Client: The target is the VapC45 PIN like domain-containing protein from Mycobacteriaceae: MLEVDNVTYVVDENLLRLGAGLVAVPKDTARFGRAPIDDILPLGILDTDWIPIVGRRGWIVITNDRHLRTRPVEAELAIAHKLKVVHLHGKVGGQSAWAQLTRLTARWPAIENQHEKAPEGPWWFSVRSSGTAVMEFAPGTVER

The starting minibinder is: SQQEIEQQSKEVDELLKTIKKKYKGTPKFGRFMLKIMLFLMREGAVLSKKTMRRIMKLLNELAKTDAEVREIRKEIRAALKVVDAAQN

Modelled complex:
Amino acid sequence: MLEVDNVTYVVDENLLRLGAGLVAVPKDTARFGRAPIDDILPLGILDTDWIPIVGRRGWIVITNDRHLRTRPVEAELAIAHKLKVVHLHGKVGGQSAWAQLTRLTARWPAIENQHEKAPEGPWWFSVRSSGTAVMEFAPGTVER
Amino acid sequence: SQQEIEQQSKEVDELLKTIKKKYKGTPKFGRFMLKIMLFLMREGAVLSKKTMRRIMKLLNELAKTDAEVREIRKEIRAALKVVDAAQN
């Protein structure tokens, strides 16, 4: 049974199908709204509430929400609480669990290396169809 | 629909290439990816017969030298029968 203290990765509620698959197999991945973290990170929790929690816990959040890097309040909280993000970048691929799995697993060694090099955040690790990019939170920047 | 079959099959074909590559370098990681693929198939999948044959071909190759893959293969074979029956 996965315990809260053994969690490394948390999957955002917007990635419901991928999150269900990931929590069923990996020993250290949890999902918003599911045991063992459902009372800590319930479904519907506001970004401004979960960002401090996830950052303080040192967990890595997996998400497809590209605006989290730039929305002023949320990005400032992410910086302040040293949030670590793995972002699934993509116009179409973010909608299919097969495509998300392929990209995430192909880049998983690079994700683990990023965490090893920078065990404390803040960082934004973008998983792309063509590679990866490490970015910084940029509150108030307009994304194109 | 036929459009869904083509789309999911294309995505699974790419996943199979990735699994083969990862297994070659790190068998434990390749087996991890196979288990996630099995889970997604059980959640509901539509796949072409060509893609289903590709899945089994890869599993048969890996199972020659890997008892854990042989066990995963049993479960994937059963899941593929359900997928095939649902699509007719």

Consultant: All structures and outcomes here are computed predictions, with no experiment behind them.

Client: What happens with histidine in place of Gln8 and methionine in place of Leu15, in the binder's first helix?

Consultant: The modelled interaction gets weaker. Originally, Gln8 hydrogen-bonds to target Trp98, while Leu15 nestles against target Trp98, Leu101 and Thr102. The mutant cannot be placed reliably, so neither mutation can be singled out.

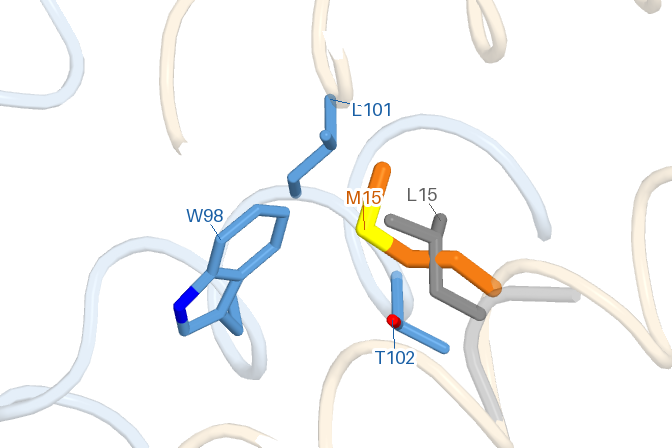
Methionine in place of Leu15, overlaid on the incumbent's pose, with the old side chain gray, the new orange, and target Trp98, Leu101 and Thr102 blue. Dashes in these pictures mark polar contacts in a single prediction; a bond that most other predictions lack is treated as absent in the text.

Client: And lysine in place of Leu15, with phenylalanine in place of Met41 in the second helix?

Consultant: This is a poorer predicted binder, with an uncertain pose. Both original residues touch target Trp98, and burying lysine's charge there may be costly.

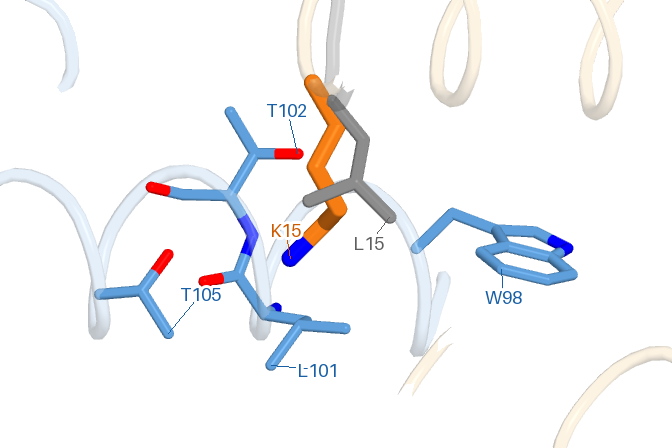
Lysine in place of Leu15, overlaid on the incumbent's pose, near target Trp98, Leu101 and Thr102.

Client: What about tyrosine in place of both Gln8 and Lys35?

Consultant: That is expected to hurt. Gln8's hydrogen bond to target Trp98 and second-helix Lys35's contact with target Val25 are at stake, but no dependable pose shows what the rings do.

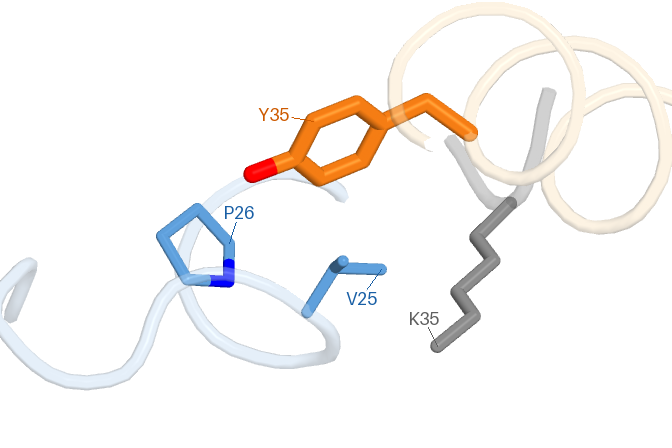
Tyrosine in place of Lys35, overlaid on the incumbent's pose, near target Val25 and Pro26.

Client: Methionine in place of Phe32, in the second helix?

Consultant: Predicted binding is about unchanged. Methionine touches target Val25 and Pro26 as phenylalanine does, suggesting that a ring is optional. The starting design remains the incumbent.

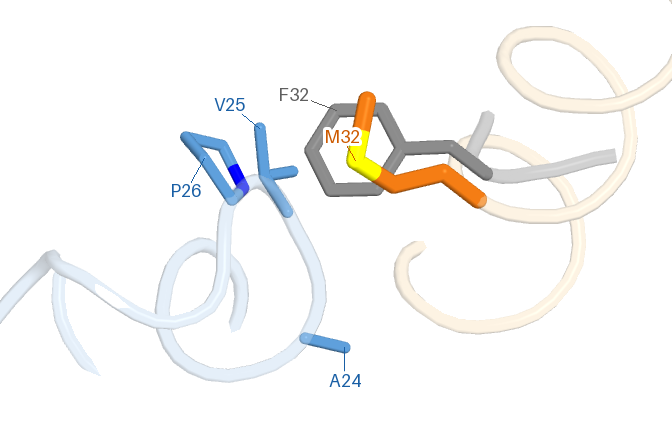
Methionine in place of Phe32, near target Val25 and Pro26.

Client: Arginine in place of Val12 and isoleucine in place of Phe32?

Consultant: The modelled interaction weakens, leaving no trustworthy pose. First-helix Val12 normally rests on target Trp98, where a long, charged side chain may fit badly, though isoleucine could share the blame.

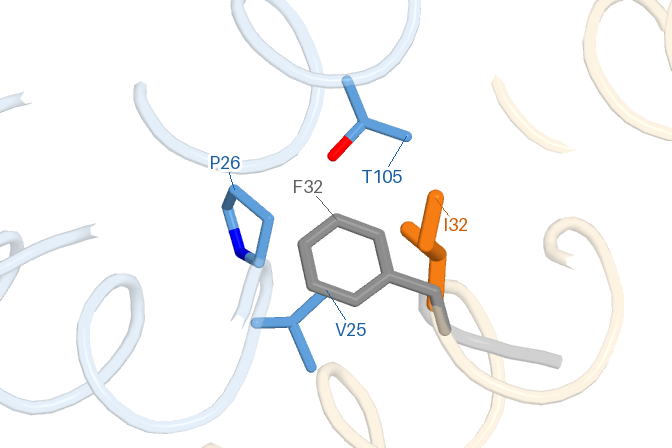
Isoleucine in place of Phe32, near target Val25, Pro26 and Thr105.

Client: How about valine in place of Lys22 and glutamine in place of Phe39?

Consultant: The pair is expected to help, and this mutant becomes the incumbent. First-helix Lys22 hydrogen-bonds to the backbone of target Ala106, whereas valine finds no lasting partner. In the second helix, glutamine keeps target Gly21 and Ala24 but loses Ala20. These contacts do not explain the gain.

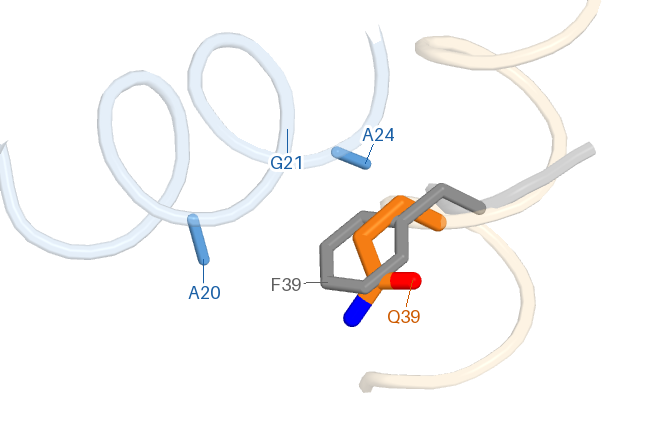
Glutamine in place of Phe39, near target Ala20, Gly21 and Ala24.

Client: Leucine in place of Val12?

Consultant: It makes a poorer predicted binder. Both side chains touch target Trp98, so the contacts offer no clear cause; perhaps leucine is too large for the space.

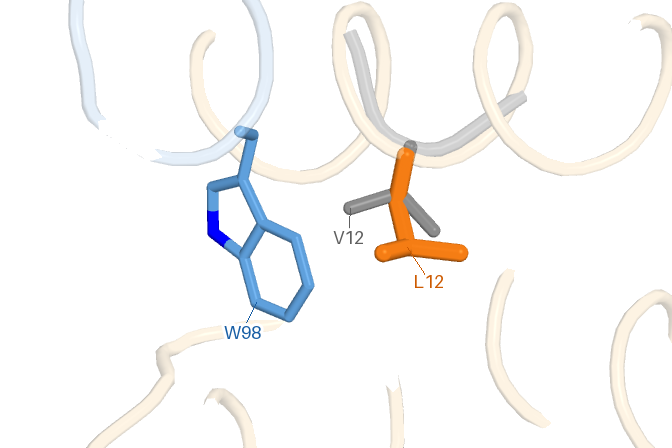
Leucine in place of Val12, near target Trp98.

Client: What of histidine in place of Leu15, tyrosine in place of Phe29 and valine in place of Leu40?

Consultant: Together they are expected to hurt. In the incumbent's second helix, Phe29 lies against target Trp108 and Pro109, and Leu40 against target Arg17, Ala97, Trp98 and Leu101. Added polarity or shorter reach could spoil hydrophobic packing, but the mutant's placement is too uncertain to tell.

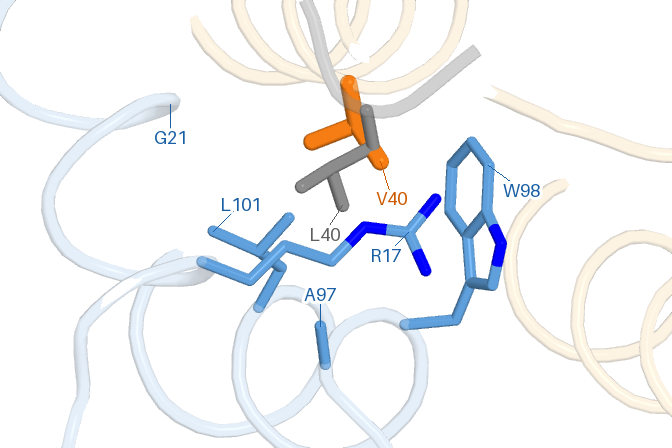
Valine in place of Leu40, near target Arg17, Ala97, Trp98 and Leu101.

Client: And glutamate in place of Leu40 alone?

Consultant: The modelled interaction gets weaker. Glutamate forms a salt bridge with target Arg17 but gives up target Ala97, while binder Leu15 loses target Leu101 and binder Ile36 loses target Gly21. The charge pair apparently cannot repay the lost hydrophobic packing.

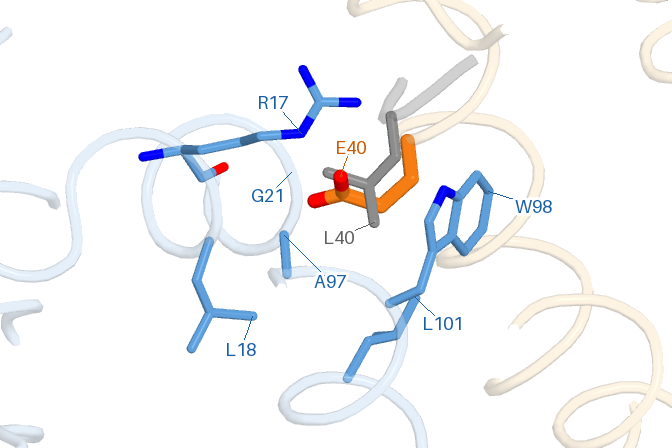
Glutamate in place of Leu40, near target Arg17, Trp98 and Leu101.

Client: Alanine in place of Met33, in the second helix?

Consultant: This is a better predicted binder and the new incumbent. Alanine still touches target Thr105. Binder Glu43 gains a salt bridge to target Arg17, although binder Phe32 and Leu40 lose target Pro26 and Leu101, respectively. A smaller side chain may let the helix settle differently.

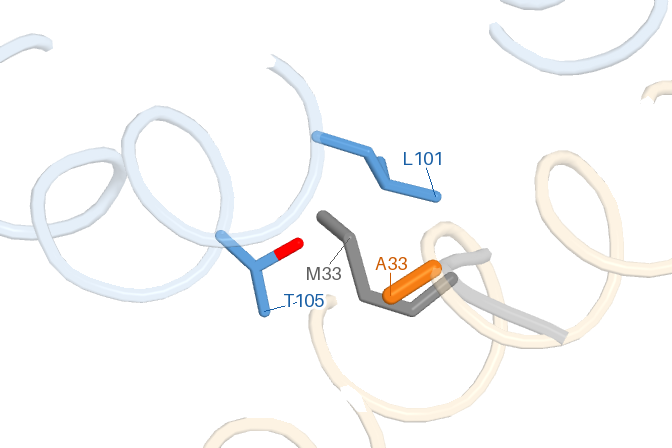
Alanine in place of Met33, near target Leu101 and Thr105.

Client: Leucine in place of Ala33, with tyrosine in place of Lys35?

Consultant: Predicted binding weakens. Leucine keeps target Thr105, but tyrosine only grazes target Ala24 and Val25. Despite some new contacts elsewhere, binder Thr18 and Val22 lose their hold on the target helix carrying Thr105. Bulk at position 33 may prop the helices apart, though tyrosine could also contribute.

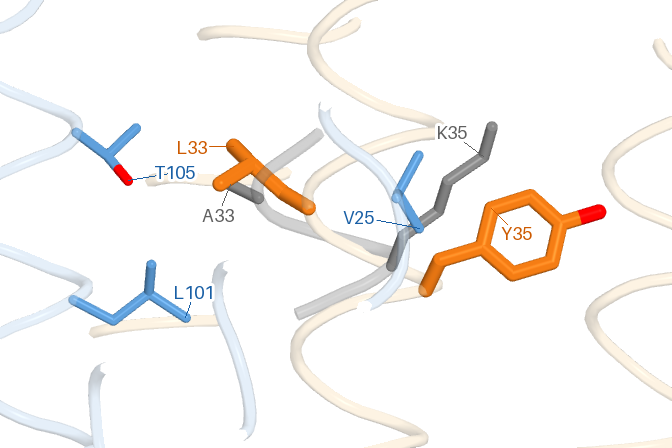
Leucine in place of Ala33 and tyrosine in place of Lys35, near target Val25 and Thr105.

Client: Phenylalanine in place of both Gln39 and Leu40?

Consultant: The modelled interaction gets much stronger, and both mutations carry forward. Phe39 covers target Ala20, Gly21 and Ala24, where the incumbent's glutamine reaches only Gly21. Phe40 keeps leucine's contacts, including a backbone hydrogen bond to target Arg17, and adds target Leu18 and Leu101. The rings probably fill this hydrophobic surface better, though their contributions cannot be separated.

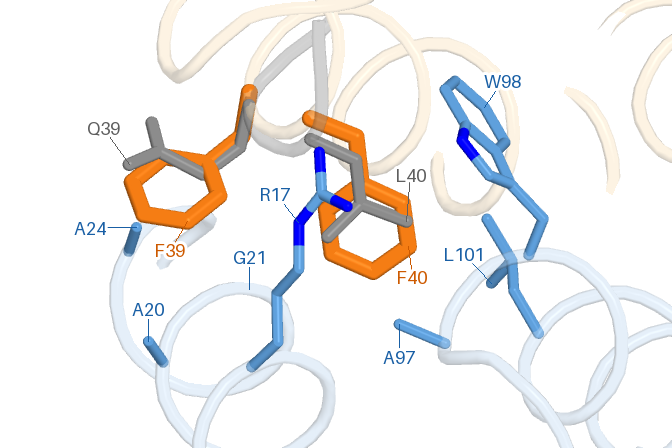
Phenylalanine in place of Gln39 and Leu40, near target Arg17, Gly21, Ala24 and Trp98.

Client: Methionine in place of Phe29, tyrosine in place of Ile36 and phenylalanine in place of Met37, all in the second helix?

Consultant: That combination is expected to hurt. Met29 keeps target Trp108 but loses Pro109 and Glu112. Tyr36 adds target Leu22 and Phe37 stays on target Trp98, yet binder Phe40 loses its backbone hydrogen bond. The larger rings may displace the helix.

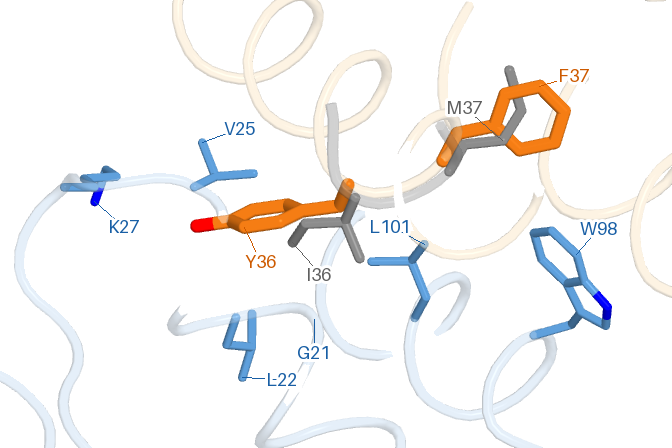
Tyrosine in place of Ile36 and phenylalanine in place of Met37, near target Leu22, Val25 and Trp98.

Client: How does methionine in place of Phe32 fare on this incumbent?

Consultant: The modelled interaction holds about steady, and the mutation is not kept. Contacts move from target Leu22, Val25 and Lys27 to Pro26 and Trp108, apparently an even trade.

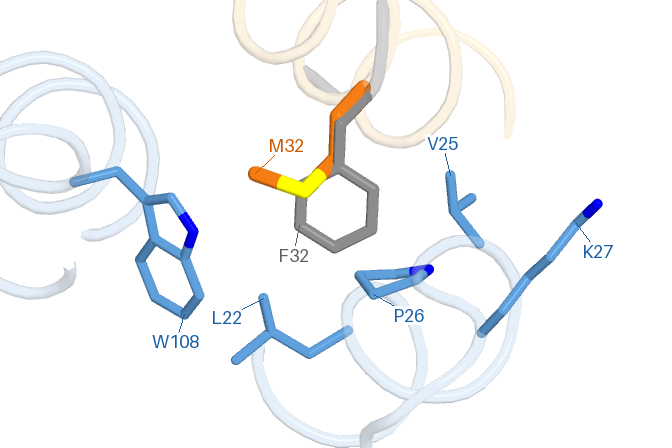
Methionine in place of Phe32, near target Leu22, Val25, Pro26 and Trp108.

Client: Lysine in place of Glu14, aspartate in place of Phe40 and leucine in place of Ala45?

Consultant: The result is a far poorer predicted binder, without a reliable pose. First-helix Glu14 and loop residue Ala45 only brush the target, so the likeliest cause is trading Phe40's well-packed ring for a short, charged group.

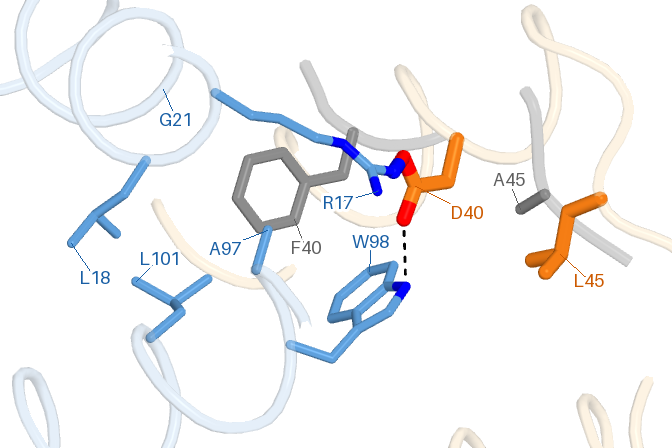
Aspartate in place of Phe40 and leucine in place of Ala45, near target Arg17, Leu18 and Trp98.

Client: Methionine in place of Ile19, alanine in place of Phe29 and tyrosine in place of Ile36?

Consultant: These are expected to hurt badly. First-helix position 19 skims target Thr105 either way, but Ala29 loses target Pro109 and Glu112 and hardly reaches Trp108. Tyr36 exchanges target Val25 for Leu22, and binder Phe40's backbone hydrogen bond disappears. Lost packing and crowding may add up.

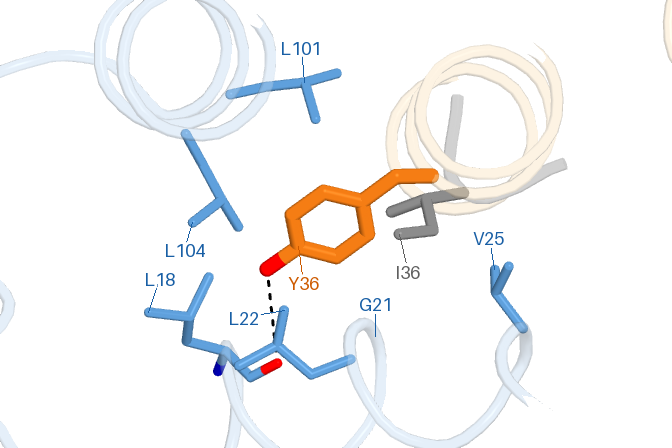
Tyrosine in place of Ile36, near target Gly21, Leu22, Val25 and Leu101.

Client: Leucine in place of Glu14, with serine in place of both Ala33 and Phe40?

Consultant: The modelled interaction gets much weaker. Leu14 settles against target Thr102 and Ser33 hydrogen-bonds to target Thr105, but Ser40 retains only target Trp98, and binder Glu43 loses its salt bridge. Removing the ring probably outweighs the additions.

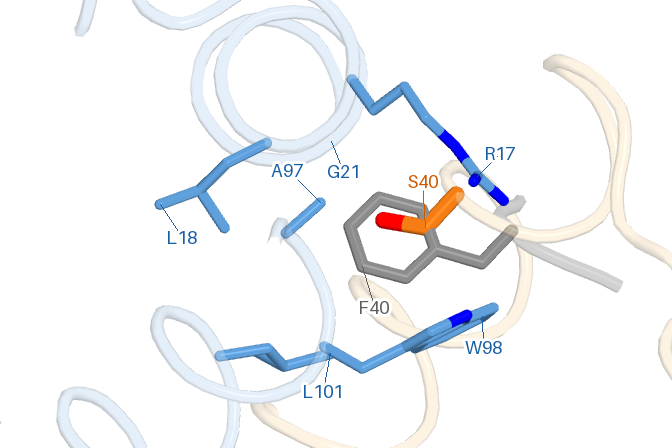
Serine in place of Phe40, near target Arg17, Leu18, Trp98 and Leu101.

Client: Leucine in place of Met37?

Consultant: Little changes in predicted binding, so the incumbent stays. Either hydrophobic side chain meets target Trp98. Binder Ile36 loses target Val25 and binder Phe40 loses target Leu18, at no evident cost.

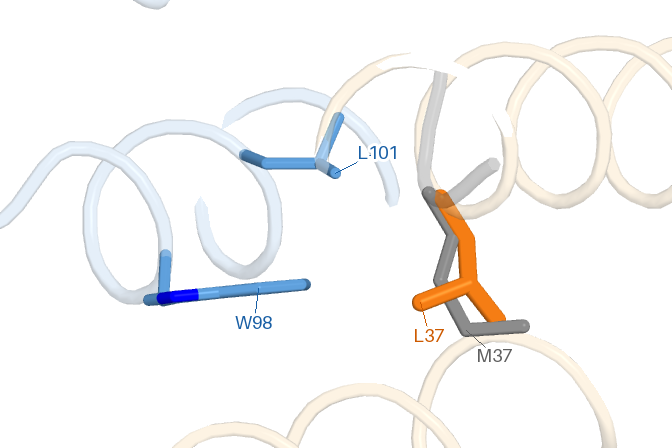
Leucine in place of Met37, near target Trp98 and Leu101.

Client: Threonine in place of Phe29, tyrosine in place of Gly44 and proline in place of Ala67?

Consultant: This mutant is a better predicted binder and becomes the incumbent. Thr29 keeps target Trp108 and Pro109, and binder Thr26 gains contact with that proline. In the loop, Tyr44 lies against target Arg17 and Trp98, while fourth-helix position 67 still has no steady partner. Target Arg17 loses its hydrogen bonds to the binder backbone at 40 and 44 and its salt bridge to binder Glu43. New packing may more than compensate, but no single mutation can be credited.

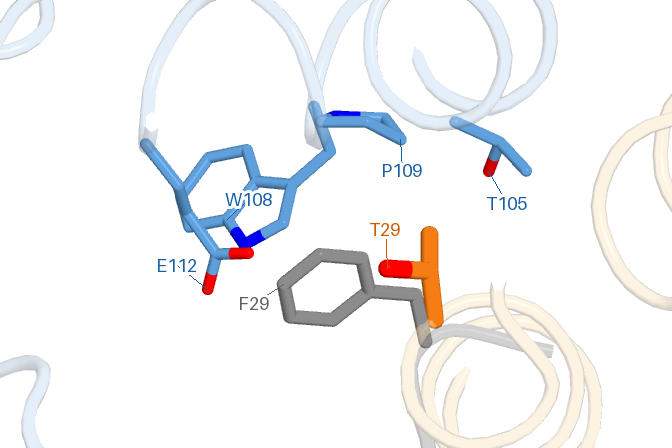
Threonine in place of Phe29, near target Trp108, Pro109 and Glu112.

Client: Which design is best overall?

Consultant: That last mutant, a far better predicted binder than the start: SQQEIEQQSKEVDELLKTIKKVYKGTPKTGRFALKIMLFFMREYAVLSKKTMRRIMKLLNELAKTDPEVREIRKEIRAALKVVDAAQN

It carries valine in place of Lys22, threonine in place of Phe29, alanine in place of Met33, phenylalanine in place of Leu40, tyrosine in place of Gly44 and proline in place of Ala67.

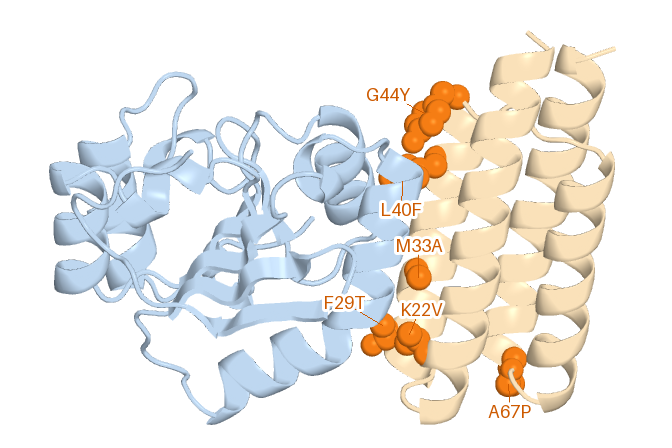
The final complex, with the target pale blue, the binder pale orange and side chains differing from the start as orange spheres.

Client: What does this target want from a binder?

Consultant: The predictions favor hydrophobic coverage around target Trp98 and Leu101. The binder's first helix supplies compact Val12 and aliphatic Leu15, alongside hydrogen bonds from Gln8 and Glu11 to target Trp98 and Ser96. Its second helix does best with Ile36, Phe39 and Phe40 against the target helix spanning Arg17 to Ala24, and small Ala33 facing target Thr105. Binder Tyr44 may usefully extend that aromatic patch. There is some freedom: binder position 32 accepts phenylalanine or methionine, 37 methionine or leucine, and 29 appears to need only enough reach for target Trp108 and Pro109.

The predictions argue against charged or small residues at binder position 40 and extra bulk at 12 or 33. Polar residues at 15 and tyrosine at 35 or 36 also look unfavorable, though they appear only alongside other mutations. An added salt bridge or hydrogen bond is not expected to make up for lost packing at the center of this site.